# A nanobody against a Rhodobacterales cupin domain protein

The target, a cupin domain protein from Rhodobacterales: MEIKRGAVRNEGPADPEYFTGEVYMSNLSKHEAPGRTGVLSVRFSPGGRTNWHTHPYGQTLVVTDGNGWVQKDGDAKQEIAPGDVVVIPAGVRHWHGATDTSQMTHIAIGERDEIGTAHWEEAVSDADYLG

The starting binder, a nanobody (VHH): QVQLVESGGGLVQAGGSLRLSCAASESLSSLLLAGWFRQAPGPEREFVATIRIRSGKTYYRNSVKGRFTISRDNAKNTVYLQMNNMKPEDTAVYYCAAPPSPIGLGADFFDYWGQGTQVTVSS

In silico complex, binder last:
Amino acid sequence: MEIKRGAVRNEGPADPEYFTGEVYMSNLSKHEAPGRTGVLSVRFSPGGRTNWHTHPYGQTLVVTDGNGWVQKDGDAKQEIAPGDVVVIPAGVRHWHGATDTSQMTHIAIGERDEIGTAHWEEAVSDADYLG
Amino acid sequence: QVQLVESGGGLVQAGGSLRLSCAASESLSSLLLAGWFRQAPGPEREFVATIRIRSGKTYYRNSVKGRFTISRDNAKNTVYLQMNNMKPEDTAVYYCAAPPSPIGLGADFFDYWGQGTQVTVSS
Repeated sequence: MEIKRGAVRNEGPADPEYFTGEVYMSNLSKHEAPGRTGVLSVRFSPGGRTNWHTHPYGQTLVVTDGNGWVQKDGDAKQEIAPGDVVVIPAGVRHWHGATDTSQMTHIAIGERDEIGTAHWEEAVSDADYLG
Repeated sequence: QVQLVESGGGLVQAGGSLRLSCAASESLSSLLLAGWFRQAPGPEREFVATIRIRSGKTYYRNSVKGRFTISRDNAKNTVYLQMNNMKPEDTAVYYCAAPPSPIGLGADFFDYWGQGTQVTVSS
């Protein structure tokens, strides 16, 4: 059993290939075989967001601080706030991030295949982000 | 199970240059991303630079941008870090690393690590 203490956890930049803006992450739980569950903390500065992407086994977000946006492809953008839980089904194309005026932090929970937890697509344009 | 082995560390005077090498035990093309980290005395390995093996796209820590260059040679299964205009604050153990799947550039996202090579910059 391991306790990862919050006061000493490190945070590093997100891979800019898959994120726009200032985005920082911590790897909270590293799954070990035979398990496949991964748990991240992700902190978005205002304007920060993911690319469009899908998850082969879905994704759950738990908003812990700030205000954010999430959008399923084909739907209107929706606001999310602390305590909200976003459940994204497998194969659903979406993005999420902070609003343009607030930072946002969430826990992300997913399962990985041989490629990873996400299948990444194009960046979200400023027009789509703000629309 | 990729193995990574660093070489090229040593003592260099401020303003000098040094080139680090990282040999991979398997074909470099089987990796998606490779990078360099460094650790001065203290608990944290800090990100220095990454390279996407297929595209050659690079990303750098701001404090080394313009001074350091990451590159790869697929024929030699080797990743390099060319360090120019070195400063005493660059003194650290340098590690070559690769993640199983790229998402974050913090050390806690990387599973494959070399043993490290010492770089010391004298003032």

Numbering is sequential along each chain, not an antibody scheme. All structures and binding changes here are computational predictions, not observations.

The binder's CDR3 loop pairs its backbone with target Pro13 and Asp15 and rests against target Met25, Asn27 and Trp120. In CDR2, binder Arg52 forms salt bridges with target Asp15 and Glu17, and binder Lys57 also pairs with that glutamate. Each variant mutates the best binder so far, called the reference.

## CDR3 and its neighbouring loops

The first variant is p.Ile53Trp + p.Leu105Phe + p.Asp108Thr. Binder Ile53 has no steady contact, Leu105 lies against target Pro13 and Asp15, and binder Asp108 hydrogen-bonds with target Asn27. Binding is expected to decrease sharply relative to the reference. No reliable pose emerges, so contacts cannot identify the cause.

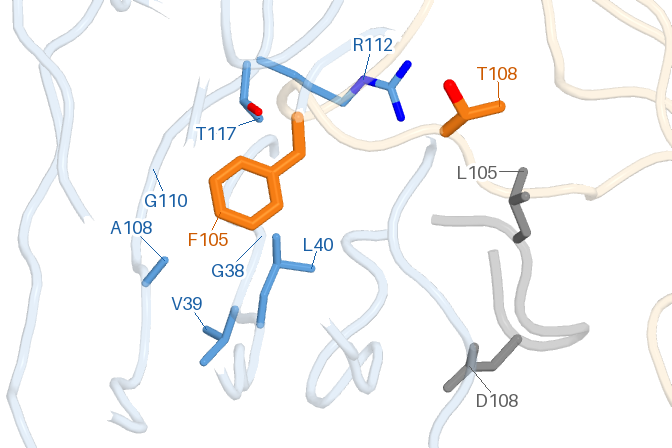
Mutations p.Leu105Phe + p.Asp108Thr overlaid on the reference pose near target Leu40 and Arg112, with old side chains gray, new ones orange and target residues blue. Only one of the repeated predictions is pictured each time, with dashes for its possible hydrogen bonds; the text goes by what most predictions agree on, which may be fewer bonds.

In p.Ala34Ile + p.Gly106Ser + p.Asp108Thr, binder Ala34 has no steady partner, Gly106 grazes target Gly12 and Pro13, and binder Asp108 holds target Asn27. The model says the interface weakens greatly. Binder Ser106 meets target Glu11 and Gly12, and binder Thr108 preserves the aspartate's contacts. These do not explain the loss; binder Ile34, still without a partner, might crowd the nanobody's core.

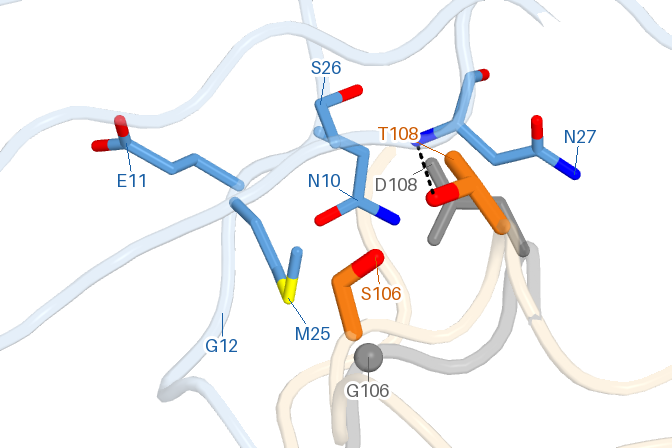
Mutations p.Gly106Ser + p.Asp108Thr with target Glu11, Gly12 and Asn27.

Next comes p.Leu33Arg + p.Ile103Glu + p.Leu105Ile. Binder Leu33 brushes target Asp15, binder Ile103 sits against target Met25 and Trp120, and binder Leu105 covers target Pro13. The predicted effect on binding is strongly negative. The pose is uncertain, though burying a charge against methionine and tryptophan is a plausible cost.

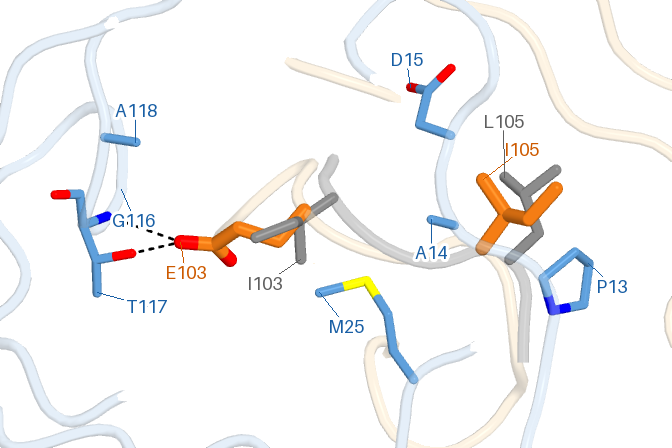
Mutations p.Ile103Glu + p.Leu105Ile with target Pro13, Asp15 and Met25.

Of the binder residues replaced in p.Leu31Phe + p.Pro100Arg + p.Asp108Ser, only the aspartate has a steady partner, target Asn27. Computed affinity moves downward. Binder Ser108 retains the hydrogen bonds but loses the packing, while Phe31 and Arg100 add no contacts. Serine may be too small here.

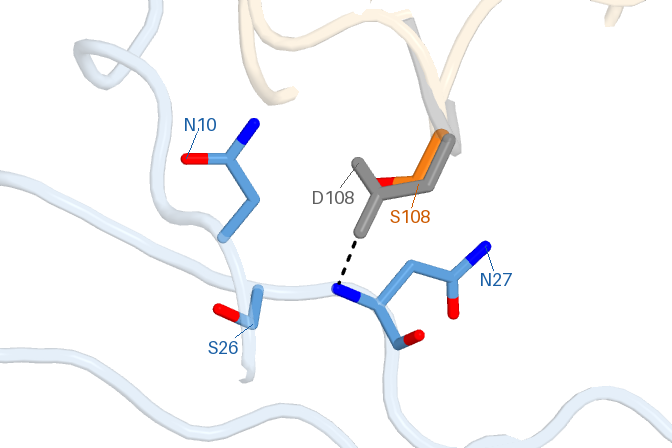
Mutation p.Asp108Ser with target Asn10, Ser26 and Asn27.

Variant p.Pro100Arg + p.Pro102Glu + p.Asp108Gly changes binder Pro100 and Asp108 again, plus Pro102, which skims target Asp15 and Tyr18. Predicted binding drops steeply. No dependable pose results. Removing prolines while adding glycine may make the loop too flexible.

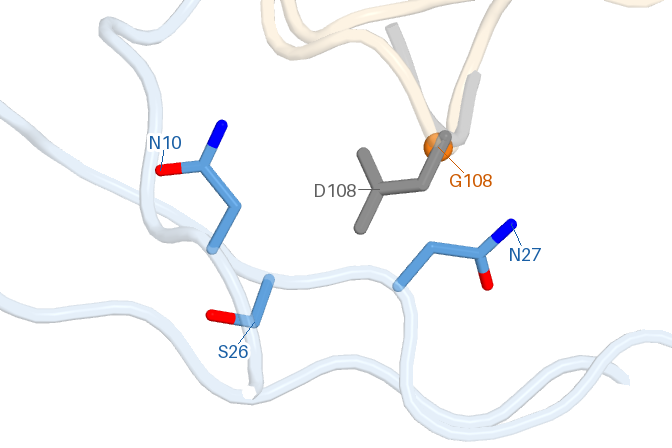
Mutation p.Asp108Gly with target Asn10, Ser26 and Asn27.

With p.Leu105Ala + p.Asp108Tyr + p.Phe109Tyr, the partners of target Pro13 and Asn27 change, including binder Phe109, which spans target Met25, Ser26, Asn27 and Leu40. Modelled affinity decreases greatly against the reference. The binder cannot be placed reliably. Alanine may sacrifice packing while adjacent tyrosines crowd the surface.

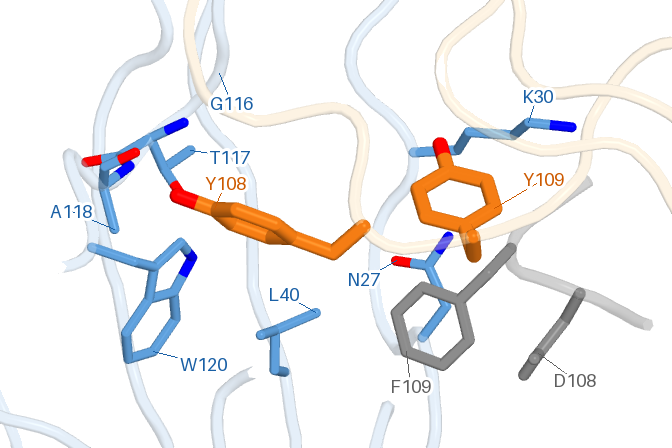
Mutations p.Asp108Tyr + p.Phe109Tyr overlaid on the reference pose near target Asn27, Lys30 and Leu40.

In p.Pro102Asn + p.Ile103Val + p.Asp111Gln, binder Pro102 makes only glancing contact, Ile103 meets target Met25 and Trp120, and binder Asp111 pairs with target Lys30. Binding is expected to fall far below the reference. Binder Val103 keeps the isoleucine's contacts and adds target Tyr18. However, the salt bridge disappears, as does binder Ser101's hydrogen bond to target Ile115, and these polar losses may be responsible.

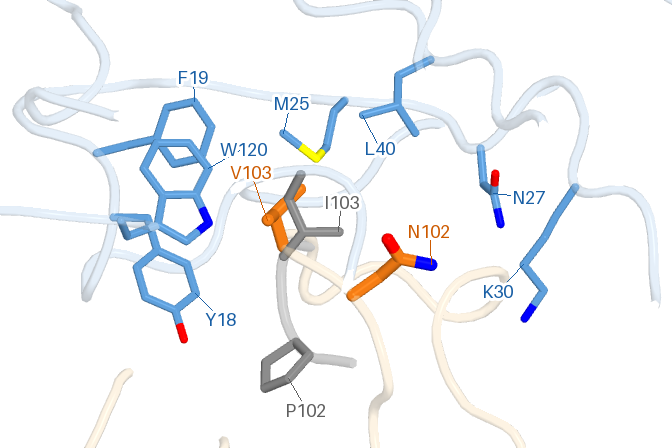
Mutations p.Pro102Asn + p.Ile103Val with target Tyr18, Met25, Asn27 and Trp120.

Consider p.Pro100Lys + p.Ser101Glu + p.Leu105Phe. Binder Pro100 lacks a steady partner, Ser101 bonds to the backbone of target Ile115, and binder Leu105 covers target Pro13 and Asp15. The model says the interface strengthens, and this variant becomes the reference. Binder Phe105 keeps the backbone bond with target Pro13 and extends its packing to target Pro16. Binder Glu101 trades the serine's bond for packing against target Gly116, while binder Lys100 makes no steady contact. Aromatic rings suit proline surfaces, a plausible benefit, although no mutation is isolated.

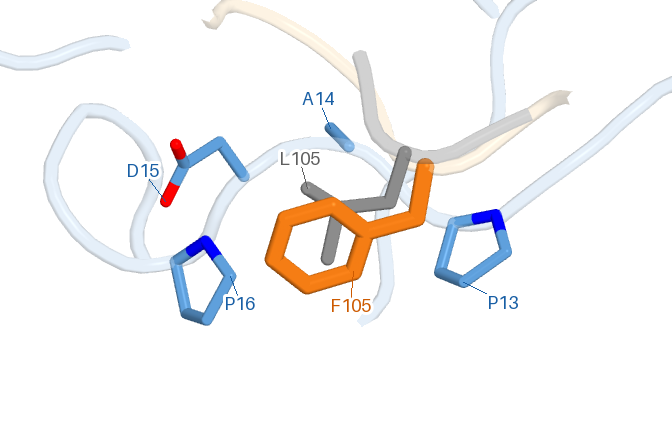
Mutation p.Leu105Phe with target Pro13, Ala14, Asp15 and Pro16.

## The target's Asn10–Glu17 loop and adjacent strand

Variant p.Lys57Leu + p.Tyr59Glu + p.Phe105Val replaces binder Lys57, paired with target Glu17, and binder Tyr59 and Phe105, both against target Pro16. The computed effect on binding is strongly negative. No trustworthy pose is found. Making CDR2 more negative beside an acidic loop, while stripping aromatic cover from its prolines, probably hurts.

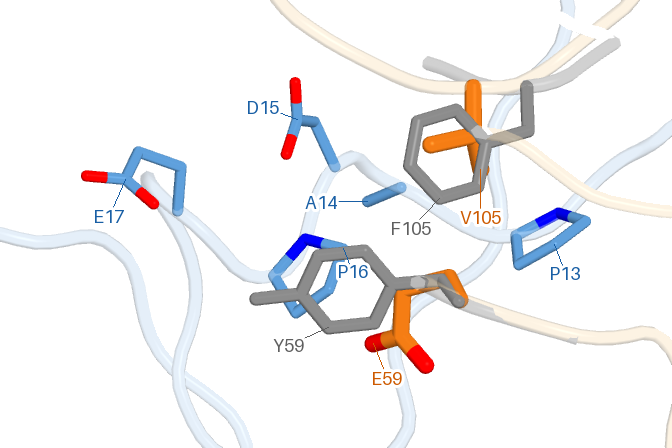
Mutations p.Tyr59Glu + p.Phe105Val overlaid on the reference pose near target Pro13, Pro16 and Glu17.

Variant p.Leu33Phe + p.Pro102Gly + p.Gly106Ser alters light contacts: binder Leu33 and Pro102 graze target Asp15, and binder Gly106 grazes target Gly12 and Pro13. Predicted affinity moves downward. Binder Ser106 gains packing against target Glu11, and binder Ile103 against target Tyr18, so contacts do not explain the decline. Losing the proline's stiffness might.

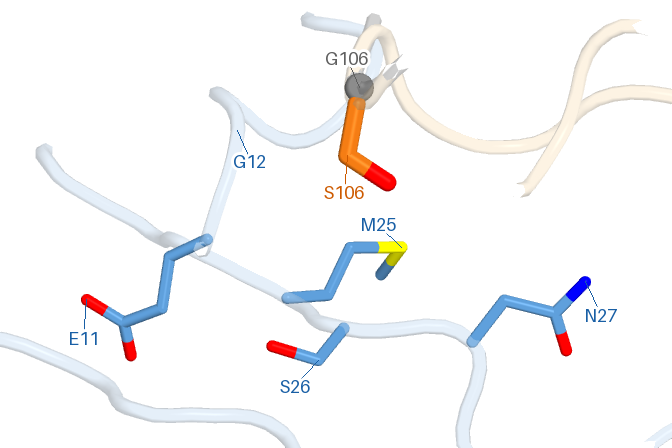
Mutation p.Gly106Ser with target Glu11, Gly12 and Met25.

In p.Gly106Ser + p.Asp108Thr + p.Phe109Leu, the same glycine changes alongside binder Asp108, on target Asn27, and binder Phe109, on target Met25 through Asn27 and Leu40. Predicted binding rises, making this the reference. Binder Ser106 bonds to the backbone of target Asn10 and leans on target Glu11. Binder Thr108 nestles against target Asn10 and Asn27, bonding to the latter's backbone, while binder Leu109 retains only target Met25 and Asn27. The serine and threonine also occur together in an earlier, much poorer variant, so context appears to matter: perhaps the smaller leucine lets them settle toward target Asn10.

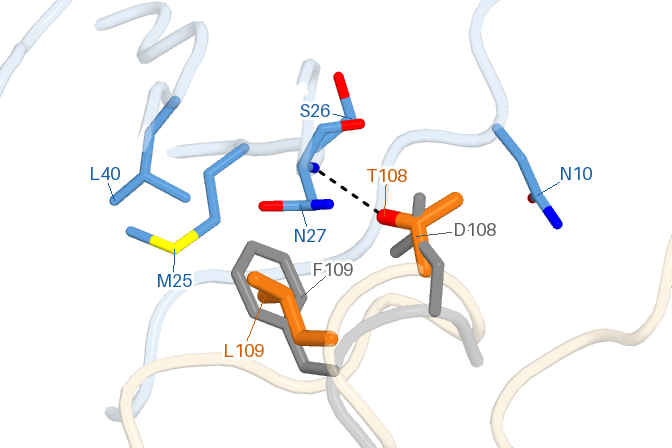
Mutations p.Asp108Thr + p.Phe109Leu with target Asn10, Met25, Asn27 and Leu40.

## The hydrophobic patch and its polar rim

Next is p.Arg52Tyr + p.Ile103Met + p.Ser106Ile. Binder Arg52 pairs with target Asp15 and Glu17, binder Ile103 rests on target Phe19, Met25 and Trp120, and binder Ser106 bonds to target Asn10. Computed affinity decreases sharply against the reference. The pose is unresolved, but tyrosine cannot supply the salt bridges, nor isoleucine a hydroxyl, which may account for the loss.

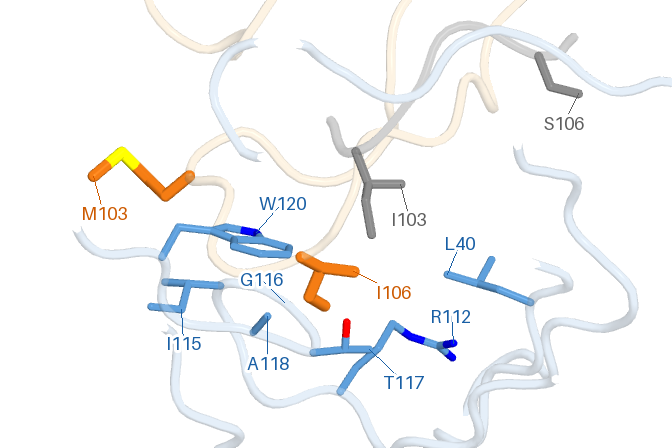
Mutations p.Ile103Met + p.Ser106Ile overlaid on the reference pose near target Leu40, Thr117 and Trp120.

In p.Pro102Ile + p.Ser106Glu + p.Leu109Met, the outgoing proline skims target Asp15 and Tyr18, the serine bonds to target Asn10, and the leucine meets target Met25 and Asn27. Binding is expected to decrease. Binder Ile102 presses against target Asp15, binder Met109 keeps the leucine's partners, and binder Thr108 gains hydrogen bonding. Yet the serine's bond is gone, and binder Ile103 loses its backbone bond with target Asp15 and its packing against target Phe19 and Trp120. Neighbouring changes apparently unseat this anchor.

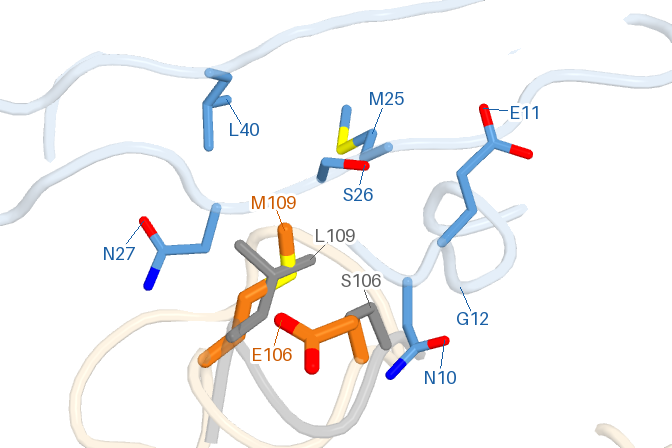
Mutations p.Ser106Glu + p.Leu109Met with target Glu11, Gly12, Met25 and Asn27.

Variant p.Tyr59Arg + p.Phe105Lys + p.Ser106Tyr replaces the binder's rings on target Pro13 and Pro16, plus its serine at target Asn10. The model says the interface weakens severely. It offers no reliable placement. Flexible, charged chains probably substitute poorly for flat rings, even near acidic residues.

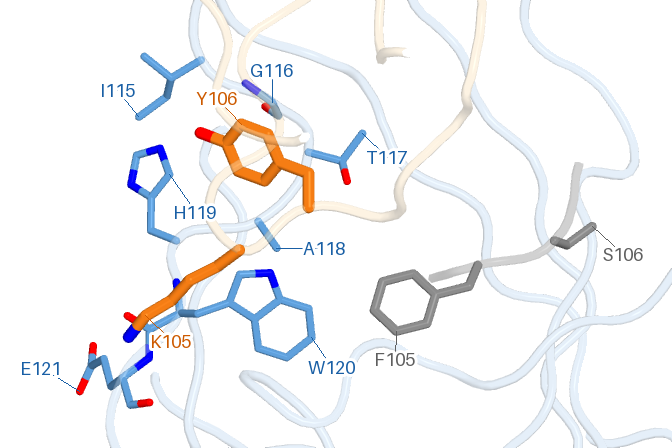
Mutations p.Phe105Lys + p.Ser106Tyr overlaid on the reference pose near target Ile115 through Glu121.

With p.Phe105Tyr + p.Ser106Ala + p.Leu109Ser, the outgoing residues touch, respectively, the target's Pro13 and Pro16, Asn10 and Glu11, and Met25 and Asn27. The predicted effect is strongly negative. Binder Tyr105 keeps the ring's contacts and adds a hydrogen bond to target Asp15. However, binder Ala106 loses the serine's bond, and binder Ser109 merely brushes target Asn27 and Lys30. That lost bond and the lost packing against target Met25 likely outweigh the gain.

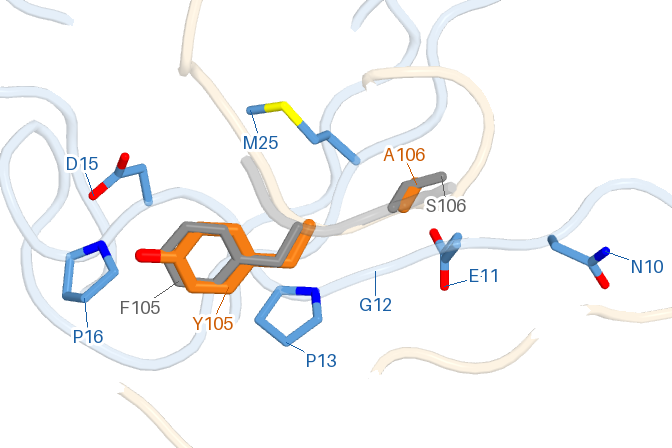
Mutations p.Phe105Tyr + p.Ser106Ala with target Asn10, Pro13, Asp15 and Pro16.

Variant p.Arg52Gly + p.Ser106Asn + p.Thr108Ala replaces the arginine bridging target Asp15 and Glu17 and the hydroxyl-bearing residues beside target Asn10. Modelled affinity moves far downward. Binder Gly52 has no steady contact, Asn106 keeps the bond to target Asn10 but leaves target Glu11, and binder Ala108 retains only packing against target Asn27. The missing salt bridges are a likely contributor.

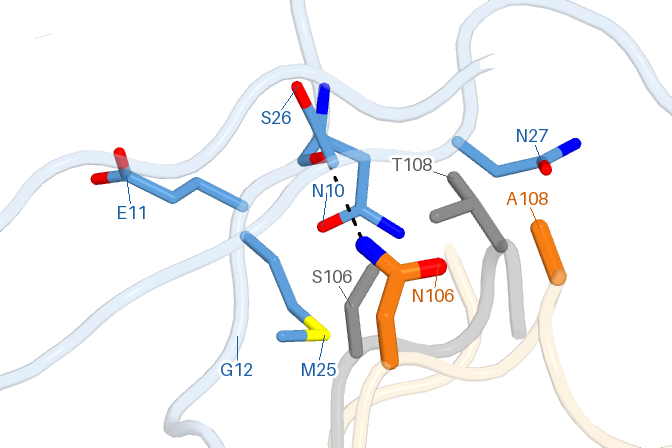
Mutations p.Ser106Asn + p.Thr108Ala with target Asn10, Glu11 and Asn27.

In p.Arg52Thr + p.Ile103Leu + p.Gly104Ser, the same arginine changes with binder Ile103, on the hydrophobic patch, and binder Gly104, which skims target Pro13 through Asp15 and Met25. Predicted binding drops steeply. No convincing pose remains. Lost charge, altered branching and crowding at the glycine could each contribute.

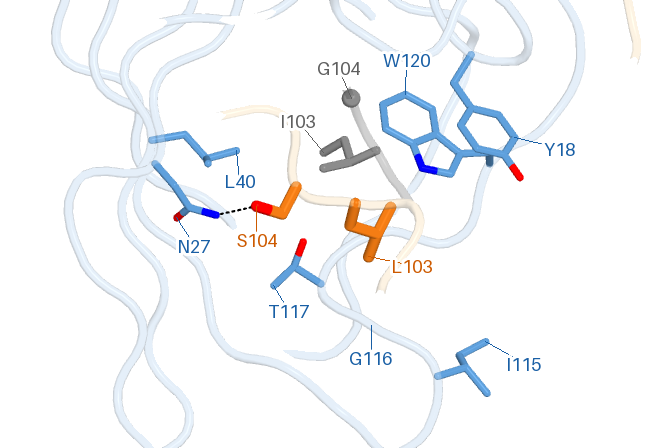
Mutations p.Ile103Leu + p.Gly104Ser with target Tyr18, Asn27, Leu40 and Trp120.

## The whole interface

The best design carries p.Pro100Lys + p.Ser101Glu + p.Leu105Phe + p.Gly106Ser + p.Asp108Thr + p.Phe109Leu. It is predicted to bind better than the start, with a confidently modelled interface.

Its sequence: QVQLVESGGGLVQAGGSLRLSCAASESLSSLLLAGWFRQAPGPEREFVATIRIRSGKTYYRNSVKGRFTISRDNAKNTVYLQMNNMKPEDTAVYYCAAPKEPIGFSATLFDYWGQGTQVTVSS

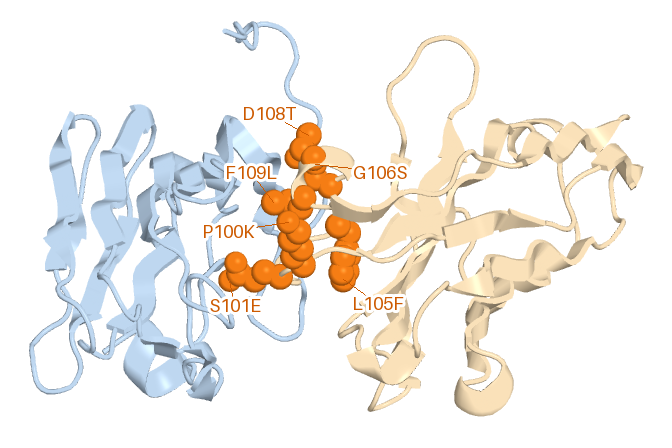
The final complex, with the target pale blue, the binder pale orange and side chains that differ from the start as orange spheres.

In this complex, binder Lys100 forms a salt bridge with target Glu32, and binder Glu101 hydrogen-bonds to target Thr117, contacts absent when those mutations first appear. From the binder's framework, Glu44 rests against target Asn10 and Phe47 against target Pro13.

The predictions favor a CDR3 whose backbone pairs with target Asp15 and Pro13 through binder positions 103 and 105. On the binder, they favor isoleucine at 103 for the hydrophobic patch, aromatic rings at 59 and 105 for the prolines, small hydroxyl-bearing side chains at 106 and 108, and a hydrophobe such as leucine at 109. Complementary charges surround this core: binder Arg52, Lys57 and Lys100 face acidic residues, and binder Asp111 faces target Lys30.

Because the mutations come in groups, single-position rules remain inferences. With that caution, the predictions argue against removing the salt bridges, placing charges at binder 59, 103 or 105, putting bulky residues at 106, shrinking 108 or 109 to very small side chains, and replacing binder Pro102, which may shape the loop despite its light contact.